The binder covers a patch of β-strands and adjoining loops on bacterial elongation factor Tu, where exposed hydrophobic side chains lie among polar and charged ones. It is a 116-residue nanobody, numbered sequentially along its chain rather than by an antibody scheme. All structures and binding effects here are computed, not measured in a laboratory.

Target sequence: MSSDIININAKLTLYTKENGGRETGIGTGYRPNHVMEYLPNSTDFPTTYIGQIDFEKDRIYPGETENVKIMFLRHQNIEELLKKGRIWWIHEGTRKIGEAEVLEILSE

Starting nanobody: EVQLVESGGGLVQPGRSLTLSCAASGFTFGAYVLGWYRQAPGKQRELVAAILDDNKAYADSVKGRFTISRDNAKNSIYLQMNSLRPEDTALYYCAALLLGTRDRYWGQGTQVTVSS

Co-folded model of the target and the binder:
């Protein structure tokens, strides 16, 4: 157990290529840009958050929705944002390639 | 052997600036969260700033005043500390953390003291 990590279960949806998503699937250990908010009336965002996405399946492909485990670094001002049902966005740089929903905050 | 060596600490007056450096060796930066933690007397060690890939994170108490940066060619990370306050007084540690494992590496720390 690590006091520097918050573990959650989340529902991850990767957009299709046609909807701006990736061309290829992701493997476990995926570390995208986690975006919790955008600047007002903008597609720009003030910050991203540090978290790693892990799952048992071999790969998750564009257009799929899967349950995943996410390990977020603690104390990056994310704890109060991680509530069951909270939705956030998955980016690779400026490209929005998916979204995620908090399913459960796991005990340490 | 993994080593993290901090430098740049010292005694400074409130309102001034200081830059901390951390030289890393014995691993590739890759998937490690690289960061700065601090511990004041009688308090628990707390995150100050961290960087992983192109993601940066800051504690609320330092946001807008401190900036973390990385130079991969020099295998080094830096903490630019502006508008220093007495409450920033602490021992500052460079750290490398591998998410998904329990791998954690810490330097010995560099003291920052902010006082009149």
């Amino acid at each position: 157990m690590s006091s520097d990590i918050i573990n959650i279960n989340a529902k991850l949806t990767l957009y299709t290529k046609e909807n701006g998503g990736r061309e290829t699937g992701i493997g476990t250990g995926y570390r995208p840009n986690h975006v919790m908010e955008y600047l007002p009336n903008s597609t720009d965002f003030p910050t991203t958050y540090i978290g790693q996405i892990d799952f048992e399946k071999d790969r998750i492909y564009p257009g799929e929705t899967e349950n995943v485990k996410i390990m977020f670094l603690r104390h990056q001002n994310i704890e109060e944002l991680l509530k069951k049902g909270r939705i956030w966005w998955i980016h690779e740089g400026t490209r929005k390639i998916g979204e995620a929903e908090v399913l459960e905050i796991l005990s340490e | 052997e993994v080593q993290l060596v901090e430098s740049g600490g010292g005694l400074v007056q409130p309102g001034r600036s200081l830059t901390l450096s951390c030289a890393a060796s014995g691993f590739t930066f890759g998937a490690y969260v690289l960061g700065w933690y601090r511990q004041a007397p009688g308090k628990q060690r707390e995150l100050v700033a961290a960087i992983l890939d192109d993601n940066k994170a800051y504690a609320d108490s330092v946001k807008g005043r401190f900036t973390i940066s990385r130079d991969n060619a020099k295998n080094s990370i830096y903490l630019q500390m502006n508008s220093l306050r007495p409450e920033d007084t602490a021992l500052y540690y460079c750290a490398a953390l591998l998410l998904g494992t329990r791998d954690r590496y810490w330097g010995q720390g560099t003291q920052v003291t902010v006082s009149s």

In the binder's CDR2 loop, L52 rests on target R31 and I50, D53 forms a salt bridge with target R31, and D54 and N55 hydrogen-bond to target N33. CDR3 meets the target's N-terminal segment and Q52. Each step is compared with the baseline, the best design so far, and its substitutions carry forward only where stated.

## Step 1

What is the verdict on N55T with R104Q?

Prediction: Unfavourable; binding goes down. In CDR2, T55 keeps the hydrogen bond to target N33 and gains packing on Y49 and I50, but loses the bond to target T48. Binder D54 also releases target N33. In CDR3, Q104 trades a salt bridge with target D4 and a hydrogen bond to S2 for contact with M1. Either substitution could be responsible.

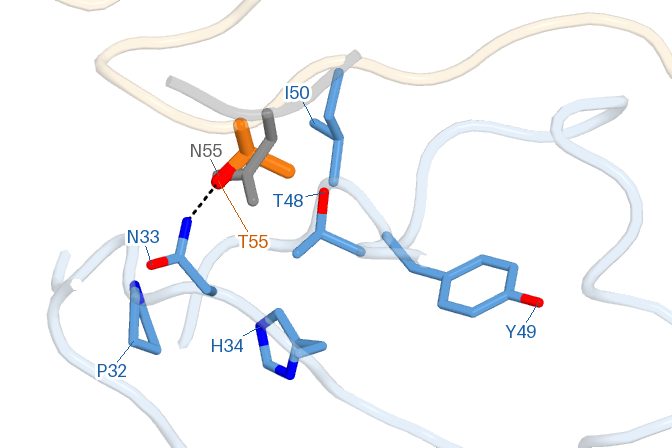
N55T near target N33, T48, Y49 and I50, with the old side chain gray, the new one orange and target residues blue. Throughout, dashed lines are the polar contacts of just the one model drawn; some don't hold up in repeat predictions, and the text doesn't count them.

## Step 2

Do N55W and L99W hurt or help binding?

Prediction: They hurt badly. Baseline N55 hydrogen-bonds to target N33 and T48, while L99 in CDR3 lies against target I5 and Q52. The variant cannot be placed reliably, perhaps because one or both tryptophans are too bulky.

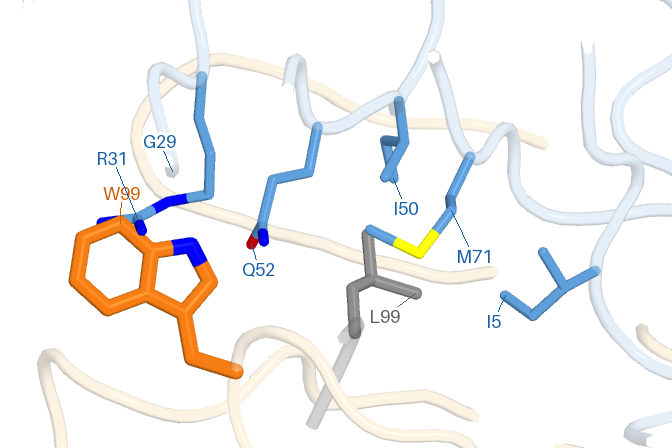
L99W, overlaid on the earlier design's pose, near target I5, I50 and Q52.

## Step 3

Would G100S with R104Q tighten or loosen the grip?

Prediction: Tighten it, and both enter the baseline. In CDR3, S100 only grazes target Q52, D54 and M71, and Q104 gives up the salt bridge with target D4. Packing shifts elsewhere: some is lost, but binder V33, N55 and L97 gain target I50, Y49 and I5, respectively. The salt bridge appears dispensable, though neither substitution can be credited alone.

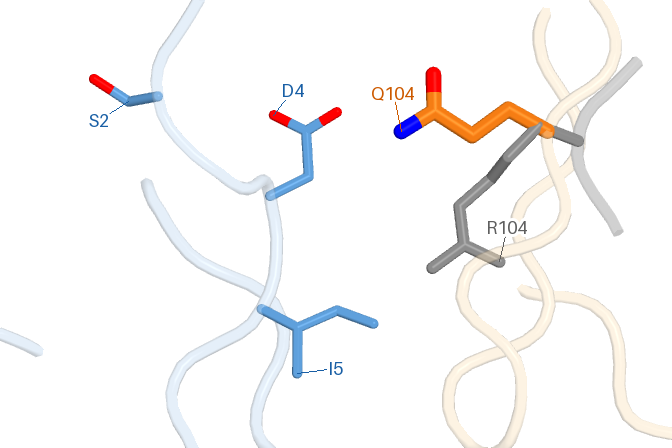
R104Q beside target S2, D4 and I5.

## Step 4

Would a D53R, L99W variant bind better or worse than the baseline?

Prediction: Far worse, with no dependable bound arrangement. D53R puts a positive charge where aspartate pairs with target R31, which may cause repulsion. L99W may also crowd the leucine's site on target I5 and G51.

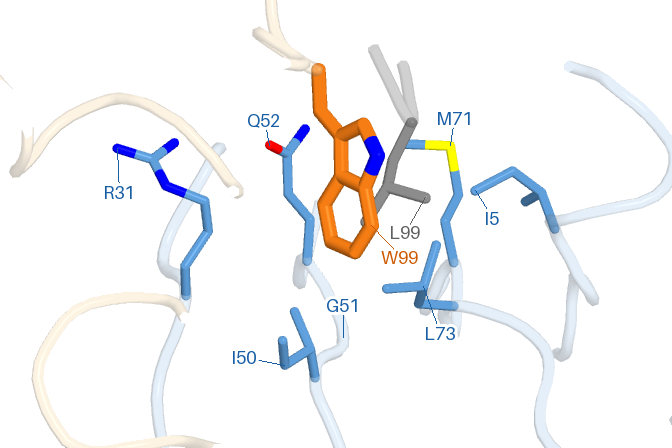
L99W among target I5, G51, Q52 and M71.

## Step 5

Hypothetically, would L52I and R102E make a better or worse binder?

Prediction: Much worse. I52 still touches target R31 and I50, and E102 in CDR3 keeps target I5 but loses the hydrogen bond to S3. Binder V33 and N55 lose their packing on target I50 and Y49. Isoleucine branches nearer the backbone and may shift CDR2, but the charge reversal could also contribute.

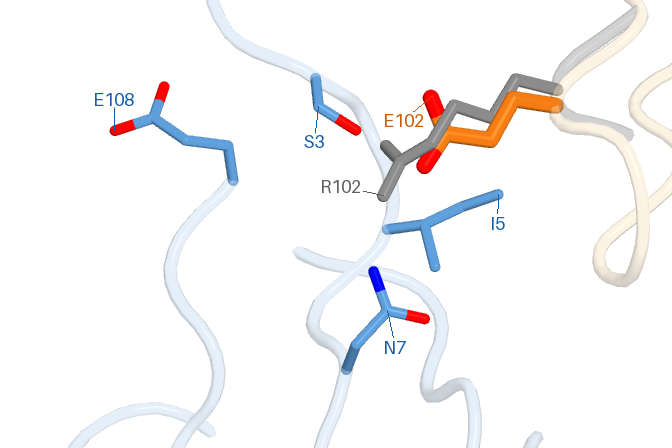
R102E near target S3, I5, N7 and E108.

## Step 6

Does N55P make the binder less sticky?

Prediction: Yes, far less. Asparagine hydrogen-bonds to target N33, T48 and the backbone of P32, whereas proline merely leans on N33. Proline cannot donate hydrogen bonds and restricts the backbone, which probably costs more than the new contacts nearby repay.

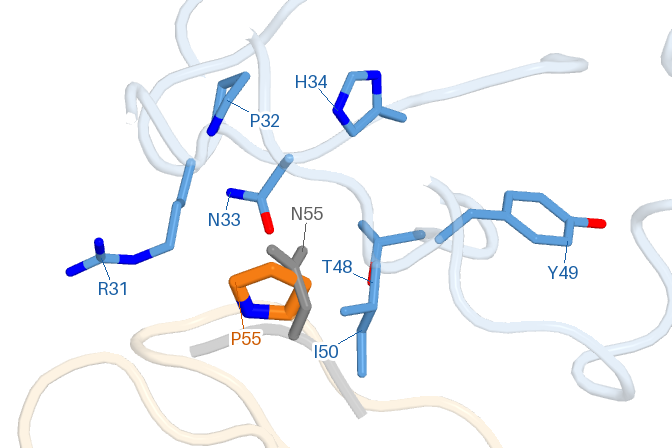
N55P beside target P32, N33, T48 and Y49.

## Step 7

How would you judge L52W with R102L?

Prediction: Very unfavourable; binding falls sharply, and no trustworthy complex emerges. Tryptophan may not fit the leucine's space against target R31 and I50, while L102 cannot reproduce arginine's side-chain hydrogen bonding to target S3. Their separate effects are unresolved.

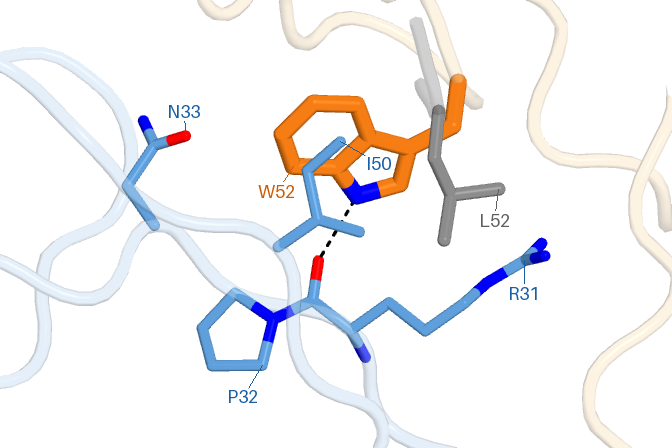
L52W near target R31, N33 and I50.

## Step 8

Say whether I51R with Y58G hurts or helps.

Prediction: It hurts. Both CDR2 positions only skim target I50 and N77, before and after, so their own contacts explain little. Binder R102 loses its hydrogen bond to target S3, and the substitutions may act indirectly by unsettling the nanobody's fold.

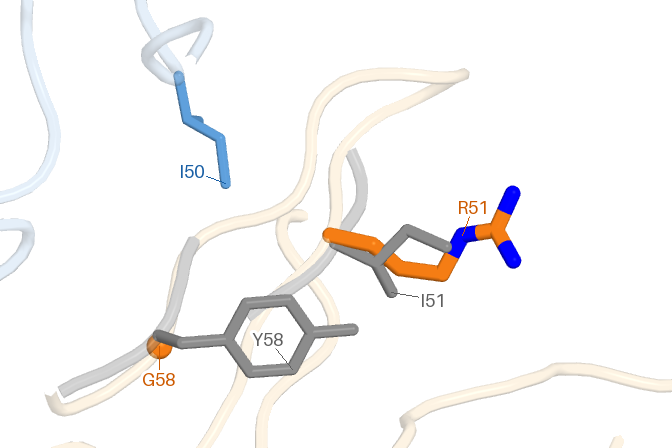
I51R and Y58G with target I50.

## Step 9

Would R102Y strengthen or weaken the hold on the target?

Prediction: Weaken it. Tyrosine keeps contact with target I5, adds M1 and S2, and hydrogen-bonds to target N7 instead of S3. The broader contact does not explain the loss; accommodating the ring may carry a cost.

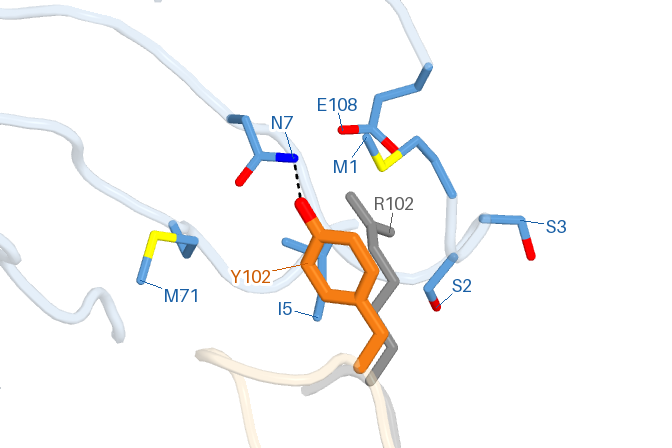
R102Y among target M1, S2, S3, I5 and N7.

## Step 10

Does an L52T, L97D variant bind better or worse than the baseline?

Prediction: Far worse. The smaller T52 keeps target I50 but loses R31, and binder D53 and D54 lose their bonds to target R31 and N33. In CDR3, D97 leaves target I5 for S3 and L73. Both a loosened CDR2 and a charge beside hydrophobic surface are plausible causes.

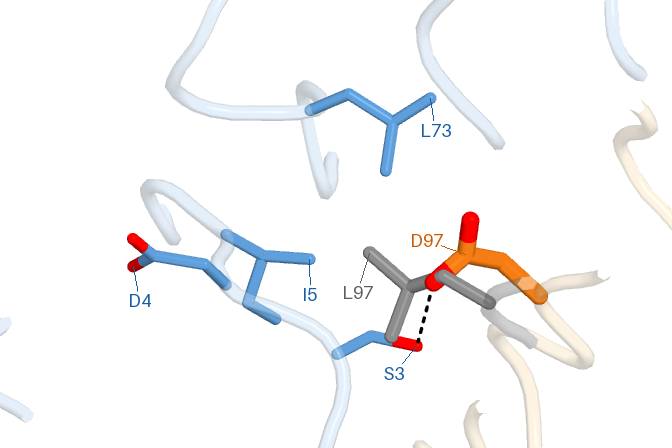
L97D near target S3, D4, I5 and L73.

## Step 11

Would R102G improve binding or worsen it?

Prediction: Improve it, and G102 joins the baseline. Glycine gives up the hydrogen bond to target S3 and most contact with I5, so contacts do not account for the gain. Removing the side chain may let CDR3 settle with less strain.

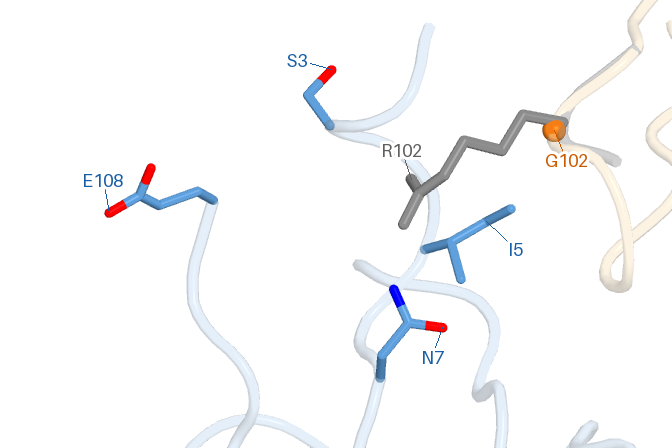
R102G beside target S3, I5 and N7.

## Step 12

With S100F, does the binder lose stickiness?

Prediction: Yes, it is less sticky. Serine brushes target Q52, D54 and M71, whereas phenylalanine presses on target D54. A nonpolar ring may shield that carboxylate from water without offering a hydrogen bond in return.

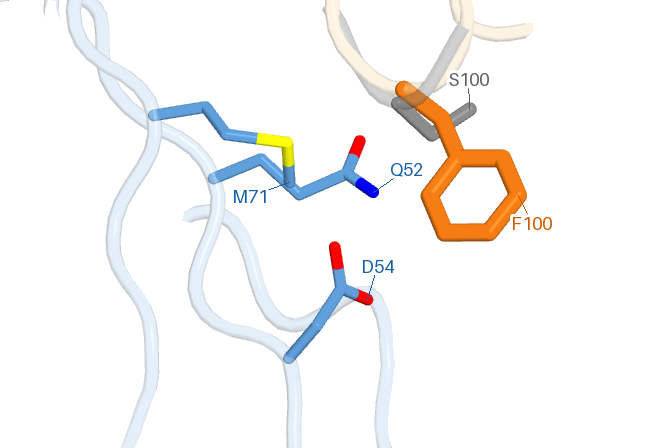
S100F near target Q52, D54 and M71.

## Step 13

What verdict do G30R and A31L earn?

Prediction: Favourable; binding goes up, and both are kept. In CDR1, R30 gains a backbone hydrogen bond with target R31, which binder L31, like the alanine before it, scarcely reaches. The pair may position the loop better, but their contributions cannot be separated.

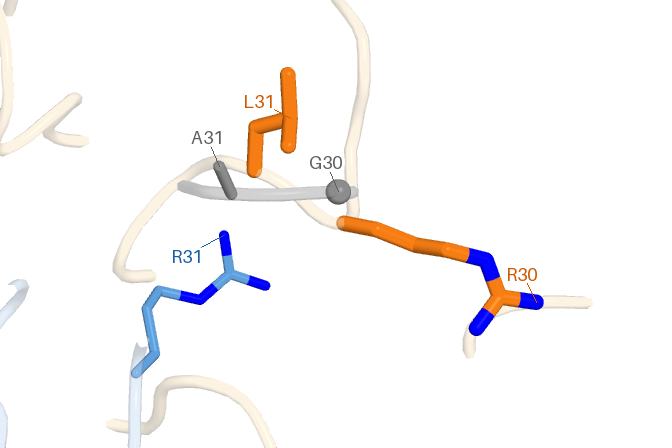
G30R and A31L beside target R31.

## Step 14

Do L97N and Q104H help or hurt?

Prediction: They hurt greatly. Polar N97 loses leucine's packing against target I5, and binder N55 slips off target I50. H104 retains the hydrogen bond that Q104 now makes to target D4 and adds packing there. Lost hydrophobic contact is the likelier cause, although L97N is not tested alone.

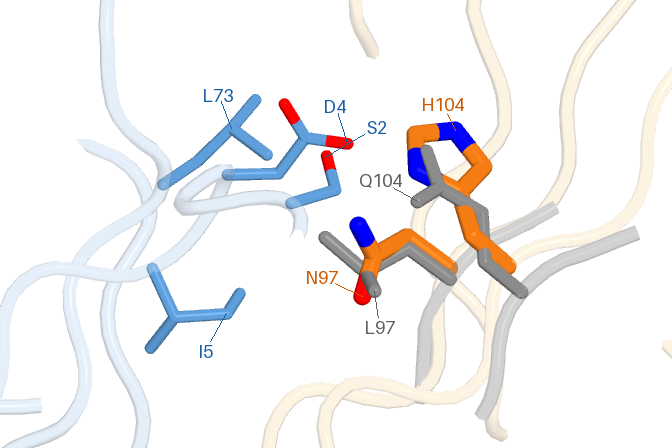
L97N and Q104H near target D4, I5 and L73.

## Step 15

Would S100R tighten or loosen the grip?

Prediction: Neither, likely, so S100 stays. Arginine forms a salt bridge with target D54, which serine hardly touches. The cost of ordering and desolvating a long charged side chain may cancel the attraction.

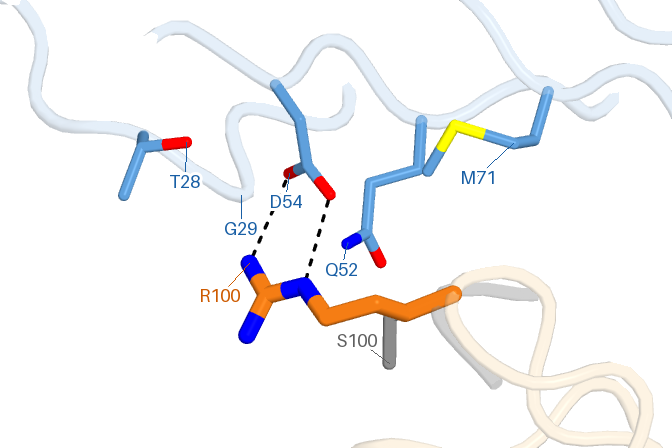
S100R beside target Q52, D54 and M71.

## Step 16

How would a Y58V, G102T variant bind compared with the baseline?

Prediction: Much worse. Position 58 remains at the fringe of target N77, and T102 makes no lasting contact. Binder L97 loses target I5, however, and Q104 loses its bond to target D4. Replacing glycine may reshape CDR3, and removing tyrosine may weaken support for CDR2.

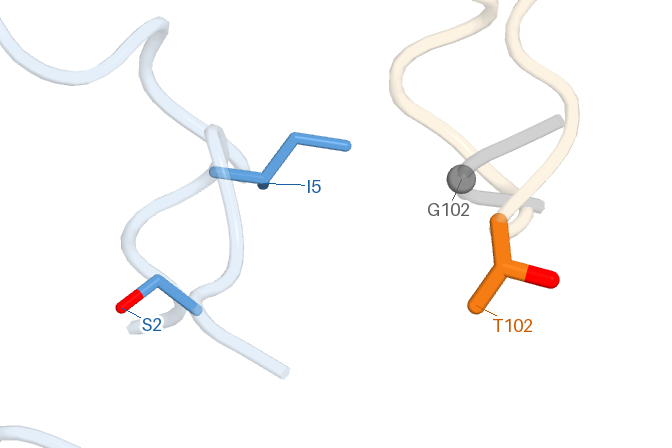
G102T near target S2 and I5.

## Step 17

Suppose L52I and D54S are made together: is binding better or worse?

Prediction: Far worse. I52 still meets target R31 and I50, but S54 loses the hydrogen bond to target N33. Binder R30 releases target R31, and N55 shifts its packing from target Y49 and I50 to N33. This suggests that CDR2 needs a precise fit, which either substitution could disturb.

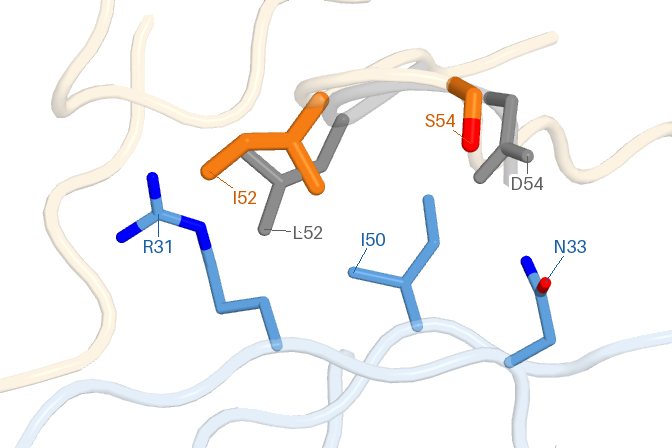
L52I and D54S with target R31, N33 and I50.

## What the target wants

The best design carries G30R, A31L, G100S, R102G and R104Q. It is predicted to bind far better than the starting nanobody, with a confidently modelled interface.

Final sequence: EVQLVESGGGLVQPGRSLTLSCAASGFTFRLYVLGWYRQAPGKQRELVAAILDDNKAYADSVKGRFTISRDNAKNSIYLQMNSLRPEDTALYYCAALLLSTGDQYWGQGTQVTVSS

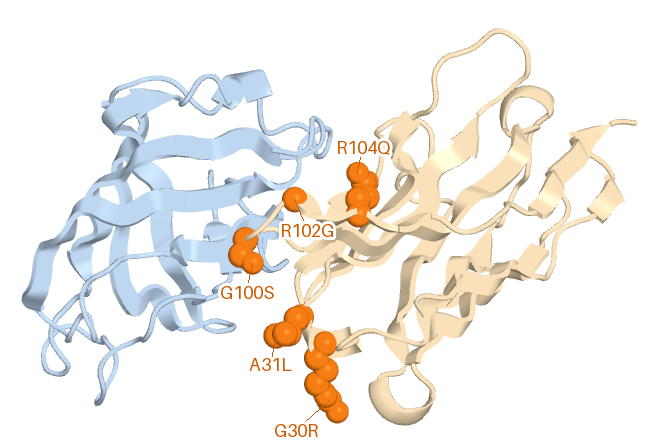
The final complex, with the target pale blue, the binder pale orange and side chains that differ from the start as orange spheres.

The predictions favour keeping CDR2 intact: leucine at 52 against target R31 and I50, aspartate at 53 opposite target R31, aspartate at 54 for target N33, and asparagine at 55 to bond with target P32, N33 and T48. Of these, only N55 is tested alone. In CDR3, they favour leucines at 97 and 99 over target I5. Binder L47, A57 and D60 also meet target H75, Q76 and N77, but are never varied.

The predicted gains come at the edges: glycine at 102, serine at 100 paired with glutamine at 104, and arginine at 30 paired with leucine at 31. The predictions argue against proline at 55, phenylalanine at 100 and tyrosine at 102. On the weaker evidence of paired substitutions, they also disfavour tryptophan at 52, 55 or 99, β-branched residues at 52, polar residues at 97, and replacing Y58.